The target was an HI1450 family dsDNA-mimic protein from Spirabiliibacterium.

Target sequence: MTLTDEQILDSAYAIFLEMAGENLNEQQIALFNAQFAEHGSLQLMDTAENWDEEIGVLIDPEAFAEVWIGLEDANGALTHVFAKVLVSTNPDAPDFHIVW

Starting minibinder sequence: PPPLEELPLAPVELRDARGRRRLFSVPFDPSMSIEEVAEVVAEAIEAEYPGSGYRIVKEGERRARIYFSSEYLSYAVVRLRRARRLRR

Predicted starting complex, target first:
Amino acid sequence: MTLTDEQILDSAYAIFLEMAGENLNEQQIALFNAQFAEHGSLQLMDTAENWDEEIGVLIDPEAFAEVWIGLEDANGALTHVFAKVLVSTNPDAPDFHIVW
Amino acid sequence: PPPLEELPLAPVELRDARGRRRLFSVPFDPSMSIEEVAEVVAEAIEAEYPGSGYRIVKEGERRARIYFSSEYLSYAVVRLRRARRLRR
């Protein structure tokens, strides 16, 4: 069974919200509270990276999806990124990694 | 379900001289080469940090690094990607 893009994005956002309070600094929390409702964006990248230097873990790009969570401008570009979320695309093997 | 919007975006990871990371992205025309996109990114970053000359190194057809001569910036990594997003 294959997850849809929307299911992947919803999962990534839920994980982000659950962990954001402990991982974002005060300035990022204030920015999120001030702007995310109007300018927030979840963006699914075309492939996951198979290596993330910040995590030090080899990621299988066929087993994970990469979602960027941030604030977008009028062109859809992210002017600020709160987190990268790598989420398992296999519903029988849930897993994730986050870069803050 | 409605289709997600797909955008050609160049994610950028900028490292300052103190090692702090800043992530953002820049839209690009799909006909542009990685060198052309990296030049646009480098000029945008330099506008925020005037006088910081830069040098671009191609690392692949979809990846480049920008090295800065500034005391405030170290380097940026630029990649060419496509992003899909939920409508709000």

All structures were modeled, and every binding effect is a prediction drawn from them rather than a measurement.

## Variant 1: L7E/P27K/A83Y

In the starting design, the initial baseline, binder L7 rested on target G76, P27 on A77, and A83 on Q43 and M45. With L7E/P27K/A83Y, the binder was predicted to hold the target far less firmly. No reliable complex emerged. Added charge or bulk may have disrupted these close contacts, but the effects could not be separated.

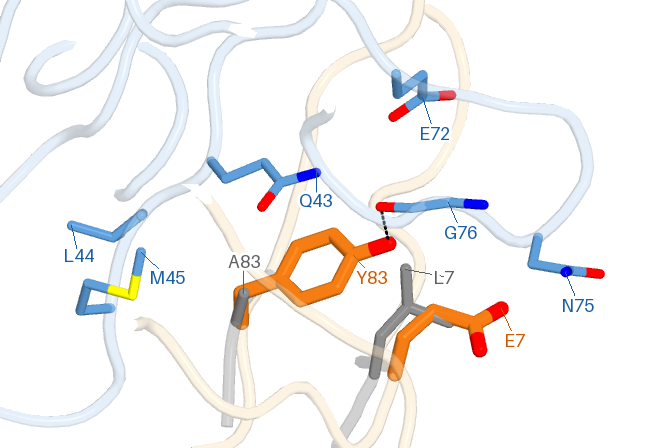
A83Y and L7E near target Q43, M45 and G76, with old side chains gray, new ones orange and target residues blue. Throughout, dashed lines are the polar contacts of just the one model drawn; only those that persist from model to model count as bonds in the text.

## Variant 2: L9M/F24W/R85L

Binder L9 lay against target G76 and A77, F24 only grazed the surface around W68, and R85 formed a salt bridge with E72. In this binder, L9M/F24W/R85L greatly reduced predicted binding. M9 kept the leucine's contacts, W24 made no lasting ones, and L85 met target L9 and L42 in a shifted pose. Losing the salt bridge and a backbone bond from binder S25 to target L78 may have contributed.

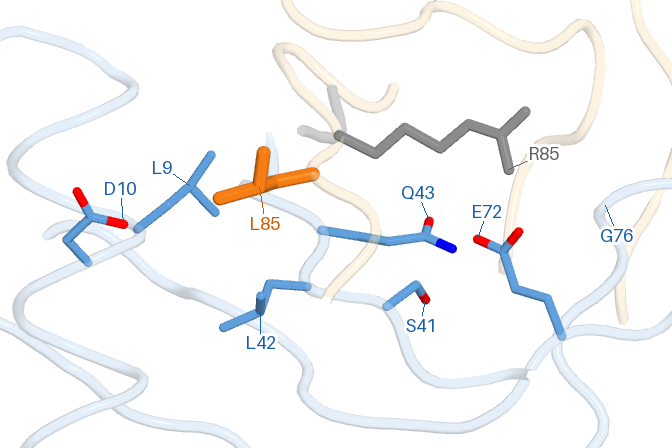
R85L near target L9, L42 and E72.

## Variant 3: R21N/L23Y/S25E

On the binder's second strand, R21 paired with target E54, L23 covered W68 and V81, and S25 hydrogen-bonded to the L78 backbone. The R21N/L23Y/S25E variant showed much poorer predicted binding. Its placement was uncertain, possibly because it traded a positive charge for a negative one against an acidic target.

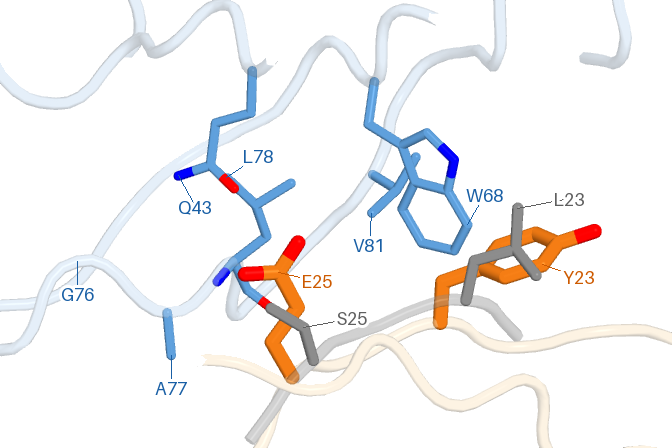
L23Y and S25E, overlaid on the baseline pose, near target W68, L78 and V81.

## Variant 4: L7Q/S25F/R84V

Binder L7 touched target G76, S25 bonded to L78, and R84 combined a salt bridge to D5 with a backbone bond to L44. In the baseline, L7Q/S25F/R84V seemed highly unfavorable to modeled binding. The binder shifted, leaving Q7 scarcely in contact, F25 on target A77 and L78, and V84 on Q43. Nonpolar contact apparently did not make up for the lost hydrogen bonds.

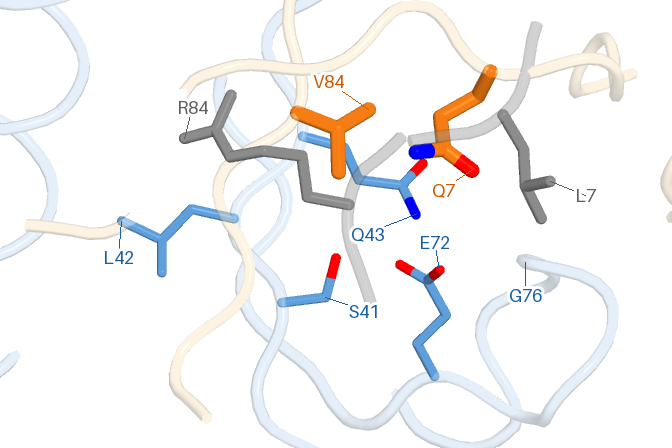
R84V and L7Q near target Q43, E72 and G76, with the old binder overlaid on the new pose.

## Variant 5: L9Y

Binder L9, on the first strand, sat against target loop residues G76 and A77. As a variant of the baseline, L9Y was a weaker predicted binder. The tyrosine added a hydrogen bond to the target N75 backbone, but binder L7 and P27 lost their hold on this loop, suggesting that the ring displaced its neighbors.

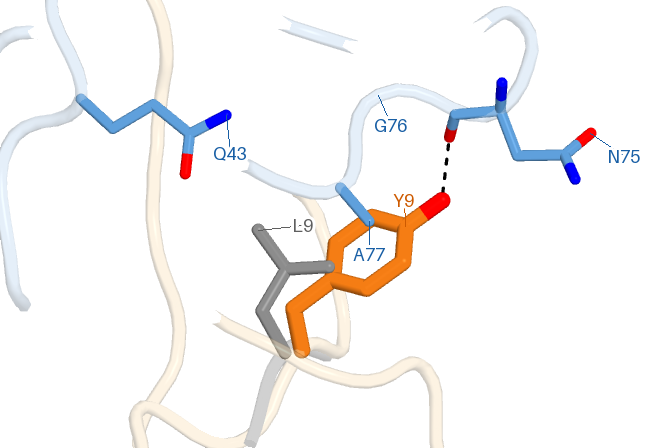
L9Y beside target N75, G76 and A77.

## Variant 6: S25Y/R84W/R88N

Binder S25 bonded to target L78, R84 engaged D5 and L44, and the terminal R88 brushed the region around G40. With S25Y/R84W/R88N, the modeled binder held the target much less firmly. It found no dependable pose, perhaps through crowding by the rings or loss of positive charge.

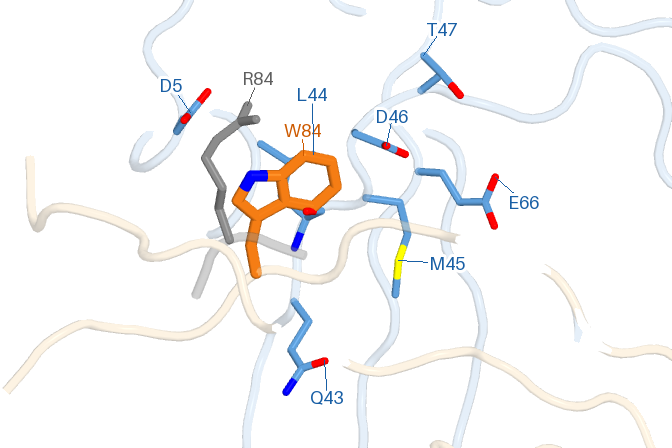
R84W, overlaid on the baseline pose, near target D5 and L44.

## Variant 7: R65A/R81M/R85F

Binder R65 lay just within reach of target E53, R81 paired with D46 and E66, and R85 with E72. In this binder, R65A/R81M/R85F sharply reduced computed binding. No convincing complex formed. The combined loss of charge was a plausible cause, although no single arginine could be blamed.

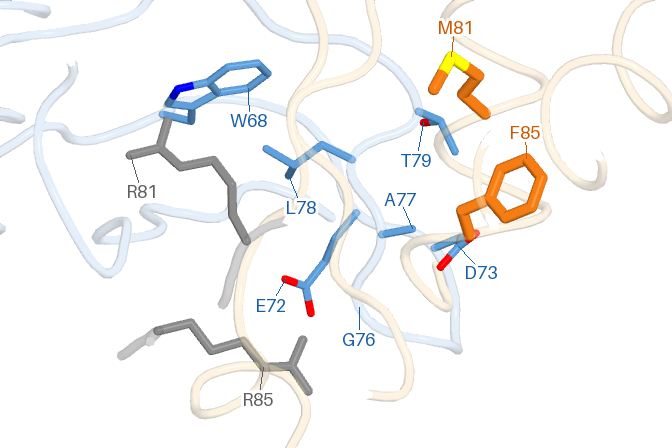
R81M and R85F, overlaid on the baseline pose, with target W68, E72 and L78.

## Variant 8: L23M/E43R/R84K

Binder L23 contacted target W68 and V81, helical E43 had no persistent partner, and R84 engaged D5 and L44. The L23M/E43R/R84K variant showed better predicted binding and became the baseline. M23 additionally reached target A83 and formed a backbone bond with V81, binder K84 preserved the arginine's interactions, and R43 stayed out of contact. Either the flexible methionine's fit or the greater positive charge might have helped, but no mutation was tested alone.

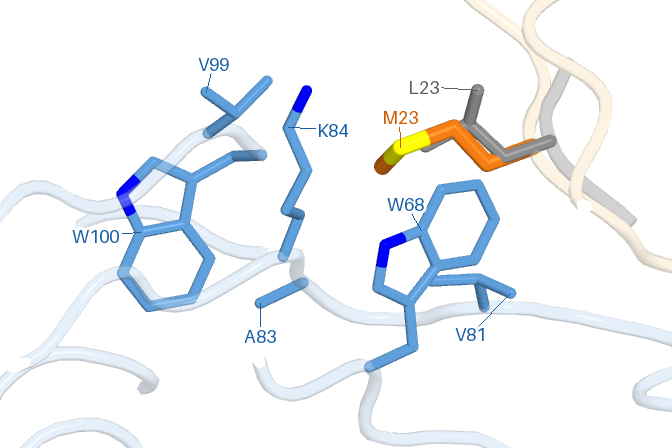
L23M against target W68, V81 and A83.

## Variant 9: L86Q

Binder L86, on the last strand, now nestled against target L9 and L42 and formed a backbone bond with L42. L86Q appeared strongly unfavorable to predicted binding. The glutamine gave up these contacts for target Q43 and a hydrogen bond to E72, suggesting that a polar amide suited the leucine patch poorly.

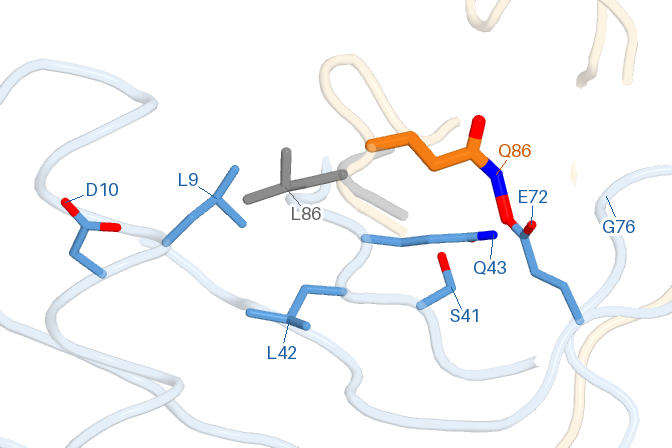
L86Q near target L9, L42, Q43 and E72.

## Variant 10: V12S

Binder V12, on the first strand, made only marginal contact with target W68. V12S was predicted to be a far weaker binder than the baseline. It could not be placed reliably, which the contacts did not explain. Valine favors strands and may have supported the binder's own sheet.

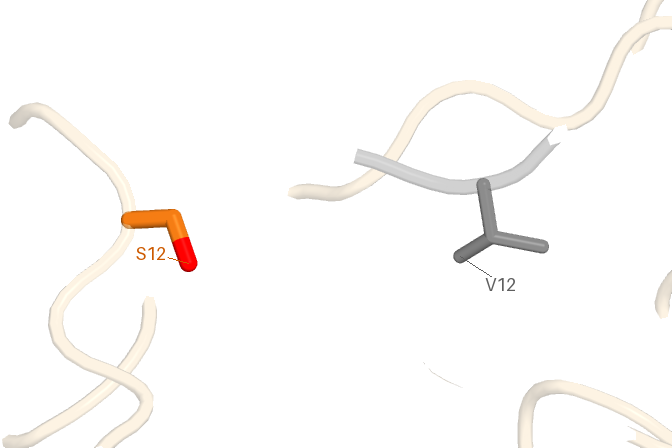
V12S, overlaid on the baseline pose, with no target residue close enough to draw.

## Variant 11: R63Q/R65D/K84H

Binder R63, R65 and K84 formed salt bridges with target E49, E53 and D5, respectively. With R63Q/R65D/K84H, the binder was expected to hold the target far less firmly. No clear pose resulted. Glutamine and largely neutral histidine would be poor partners for these acids, and aspartate would be repelled.

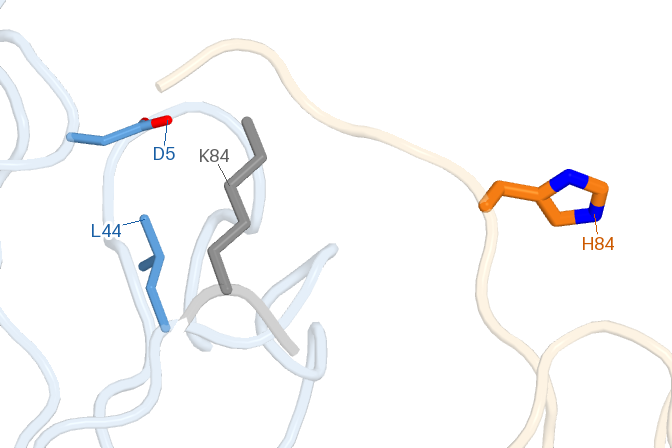
K84H, overlaid on the baseline pose, beside target D5 and L44.

## Variant 12: L9E

In this baseline, binder L9 leaned on target A77. L9E severely reduced predicted binding. The complex was poorly defined, probably because a carboxylate was costly at a nonpolar contact on an already negative target.

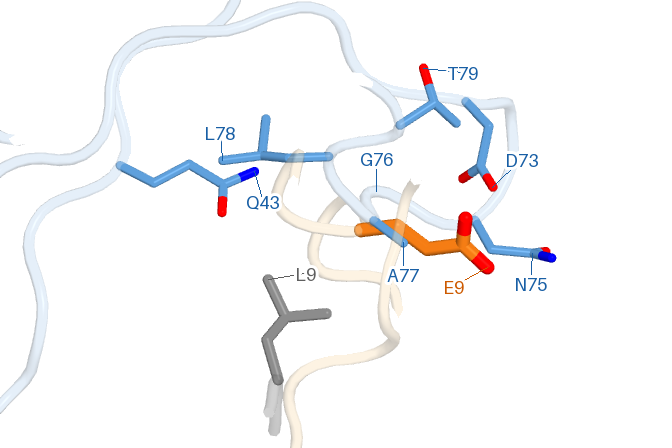
L9E, overlaid on the baseline pose, near target G76 and A77.

## Variant 13: R81A

Binder R81 lay on target M45, paired with D46 and E66, and bonded to the T47 backbone. The R81A variant showed better computed binding and was carried forward as the baseline. Alanine kept only the M45 contact, while binder R62 took up D46, K84 settled against L44, and R87 bonded to the G40 backbone. A small residue may have let the strand seat better, with another arginine supplying the charge.

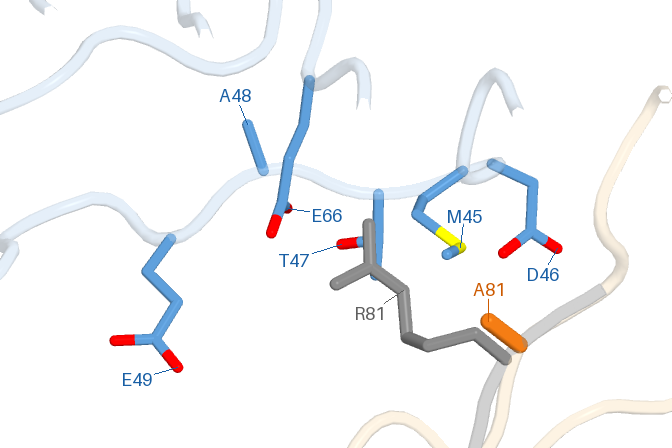
R81A near target M45, D46 and E66.

## Variant 14: L86Q

Binder L86 still engaged target L9 and L42 after R81A. In this baseline too, L86Q seemed very unfavorable to modeled binding. The glutamine again bonded to target E72, and this time the pose shifted. The repeated result supported an anchoring role for the leucine.

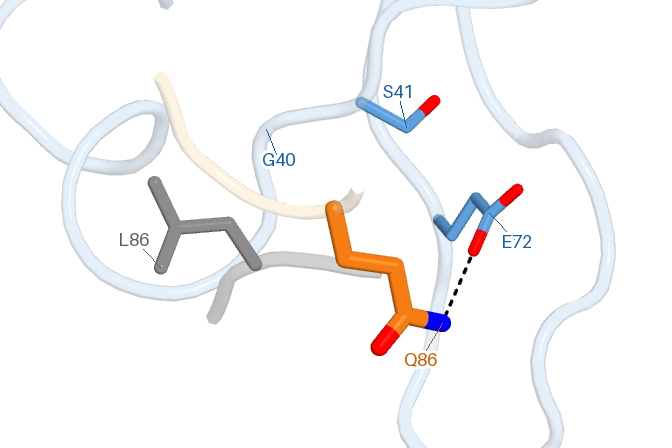
L86Q near target G40, S41 and E72, with the old binder overlaid on the new pose.

## Variant 15: F24S

Binder F24, on the second strand, only skimmed target W68, L78, T79 and V81. As a variant of the baseline, F24S was a much weaker predicted binder. No trustworthy pose emerged. Such faint contacts could not account for this, so the ring may have served the binder's own fold.

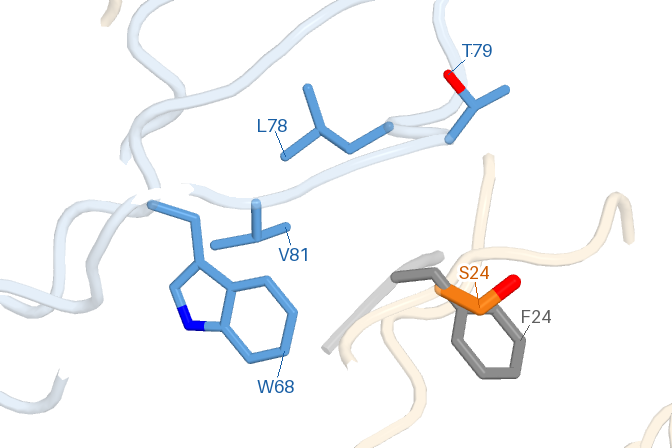
F24S, overlaid on the baseline pose, near target W68, L78, T79 and V81.

## Variant 16: R62S

Binder R62, in a loop, formed a salt bridge with target D46. With R62S, the binder was predicted to hold the target about as firmly, and the baseline was retained. Serine made no stable contact, so this bridge seemed dispensable and was unlikely to explain the gain from R81A.

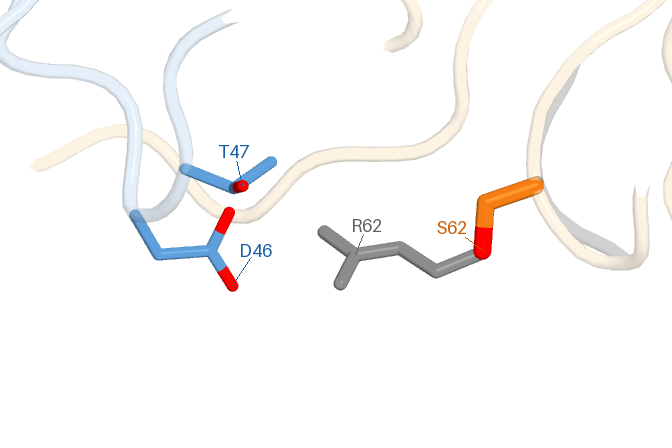
R62S near target D46 and T47.

## Variant 17: L7V/R63I/K84E

Binder L7 touched target G76, R63 paired with E49, and K84 engaged D5 and L44. In this binder, L7V/R63I/K84E greatly reduced modeled binding. The pose moved, and none of the new residues kept a lasting contact. Repulsion between binder E84 and target D5 was one likely contributor.

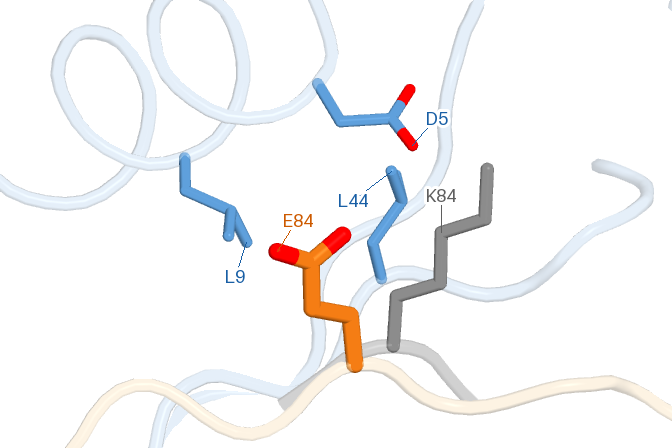
K84E near target D5, L9 and L44.

## Variant 18: L9E/F24I/R88E

Binder L9 contacted target A77, F24 remained marginal, and R88 now paired with D10 while resting on Y13 and L42. The L9E/F24I/R88E variant showed far poorer predicted binding. Its pose was unresolved. L9E alone had been damaging in the previous baseline, so the other mutations could not be judged.

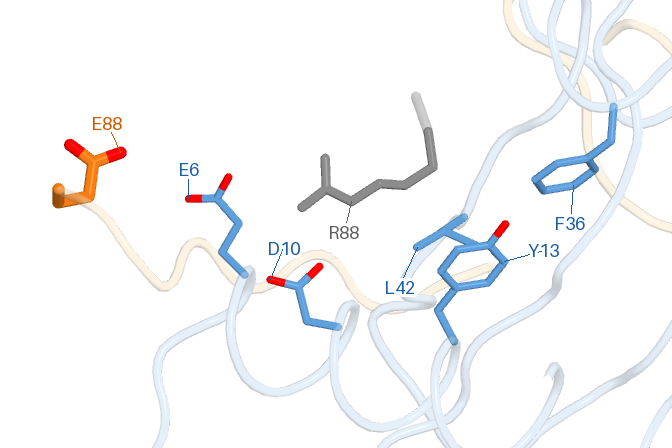
R88E, overlaid on the baseline pose, near target D10, Y13 and L42.

## Variant 19: V12Y/K84I/R87N

Binder V12 grazed target W68, K84 engaged D5 and L44, and R87 paired with E72 and bonded to the E38 and G40 backbones. V12Y/K84I/R87N appeared strongly unfavorable to computed binding. No credible complex formed, possibly reflecting lost salt bridges, a disturbed first strand, or both.

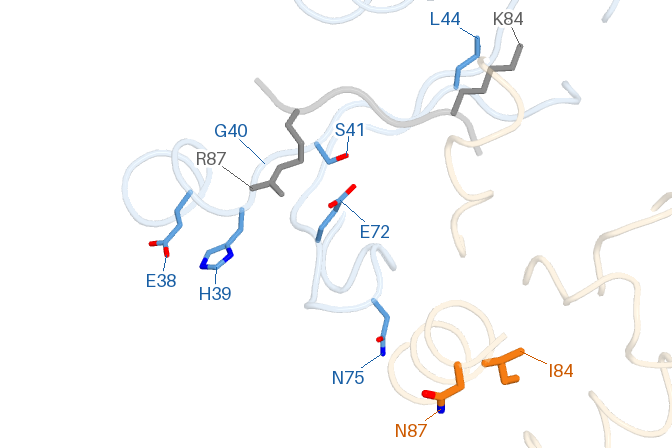
K84I and R87N, overlaid on the baseline pose, near target E38, G40, L44 and E72.

## Final design

The best design, variant 13, carried L23M/E43R/R81A/R84K. It had a confidently modeled interface and was predicted to bind far better than the start.

Final sequence: PPPLEELPLAPVELRDARGRRRMFSVPFDPSMSIEEVAEVVARAIEAEYPGSGYRIVKEGERRARIYFSSEYLSYAVVRLARAKRLRR

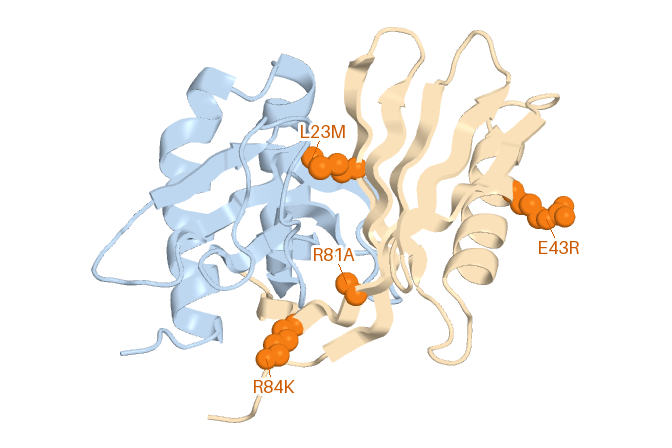
The final complex, with the target pale blue, the binder pale orange and side chains differing from the start as orange spheres.

The predictions favored a binder whose last strand bonded to the target backbone, through R82 to D46, K84 to L44 and L86 to L42, with S25 similarly holding L78. The preferred side chains were alanine at binder position 81 against target M45, leucine at 86 against L9 and L42, and leucine at 9 against A77. Methionine at 23 appeared to suit target W68, V81 and V99, although its benefit was never isolated.

Around these contacts, the models favored positive residues facing target acids, including binder R21 at E54, R63 at E49, K84 at D5, and R85 and R87 at E72. Support for these came only from combined mutations, and not every salt bridge mattered: R62 was dispensable and R81 was better replaced by alanine. The predictions argued against new acidic residues at the interface, tyrosine at binder position 9, glutamine at 86, and serine in place of V12 or F24, despite their minimal contact with the target.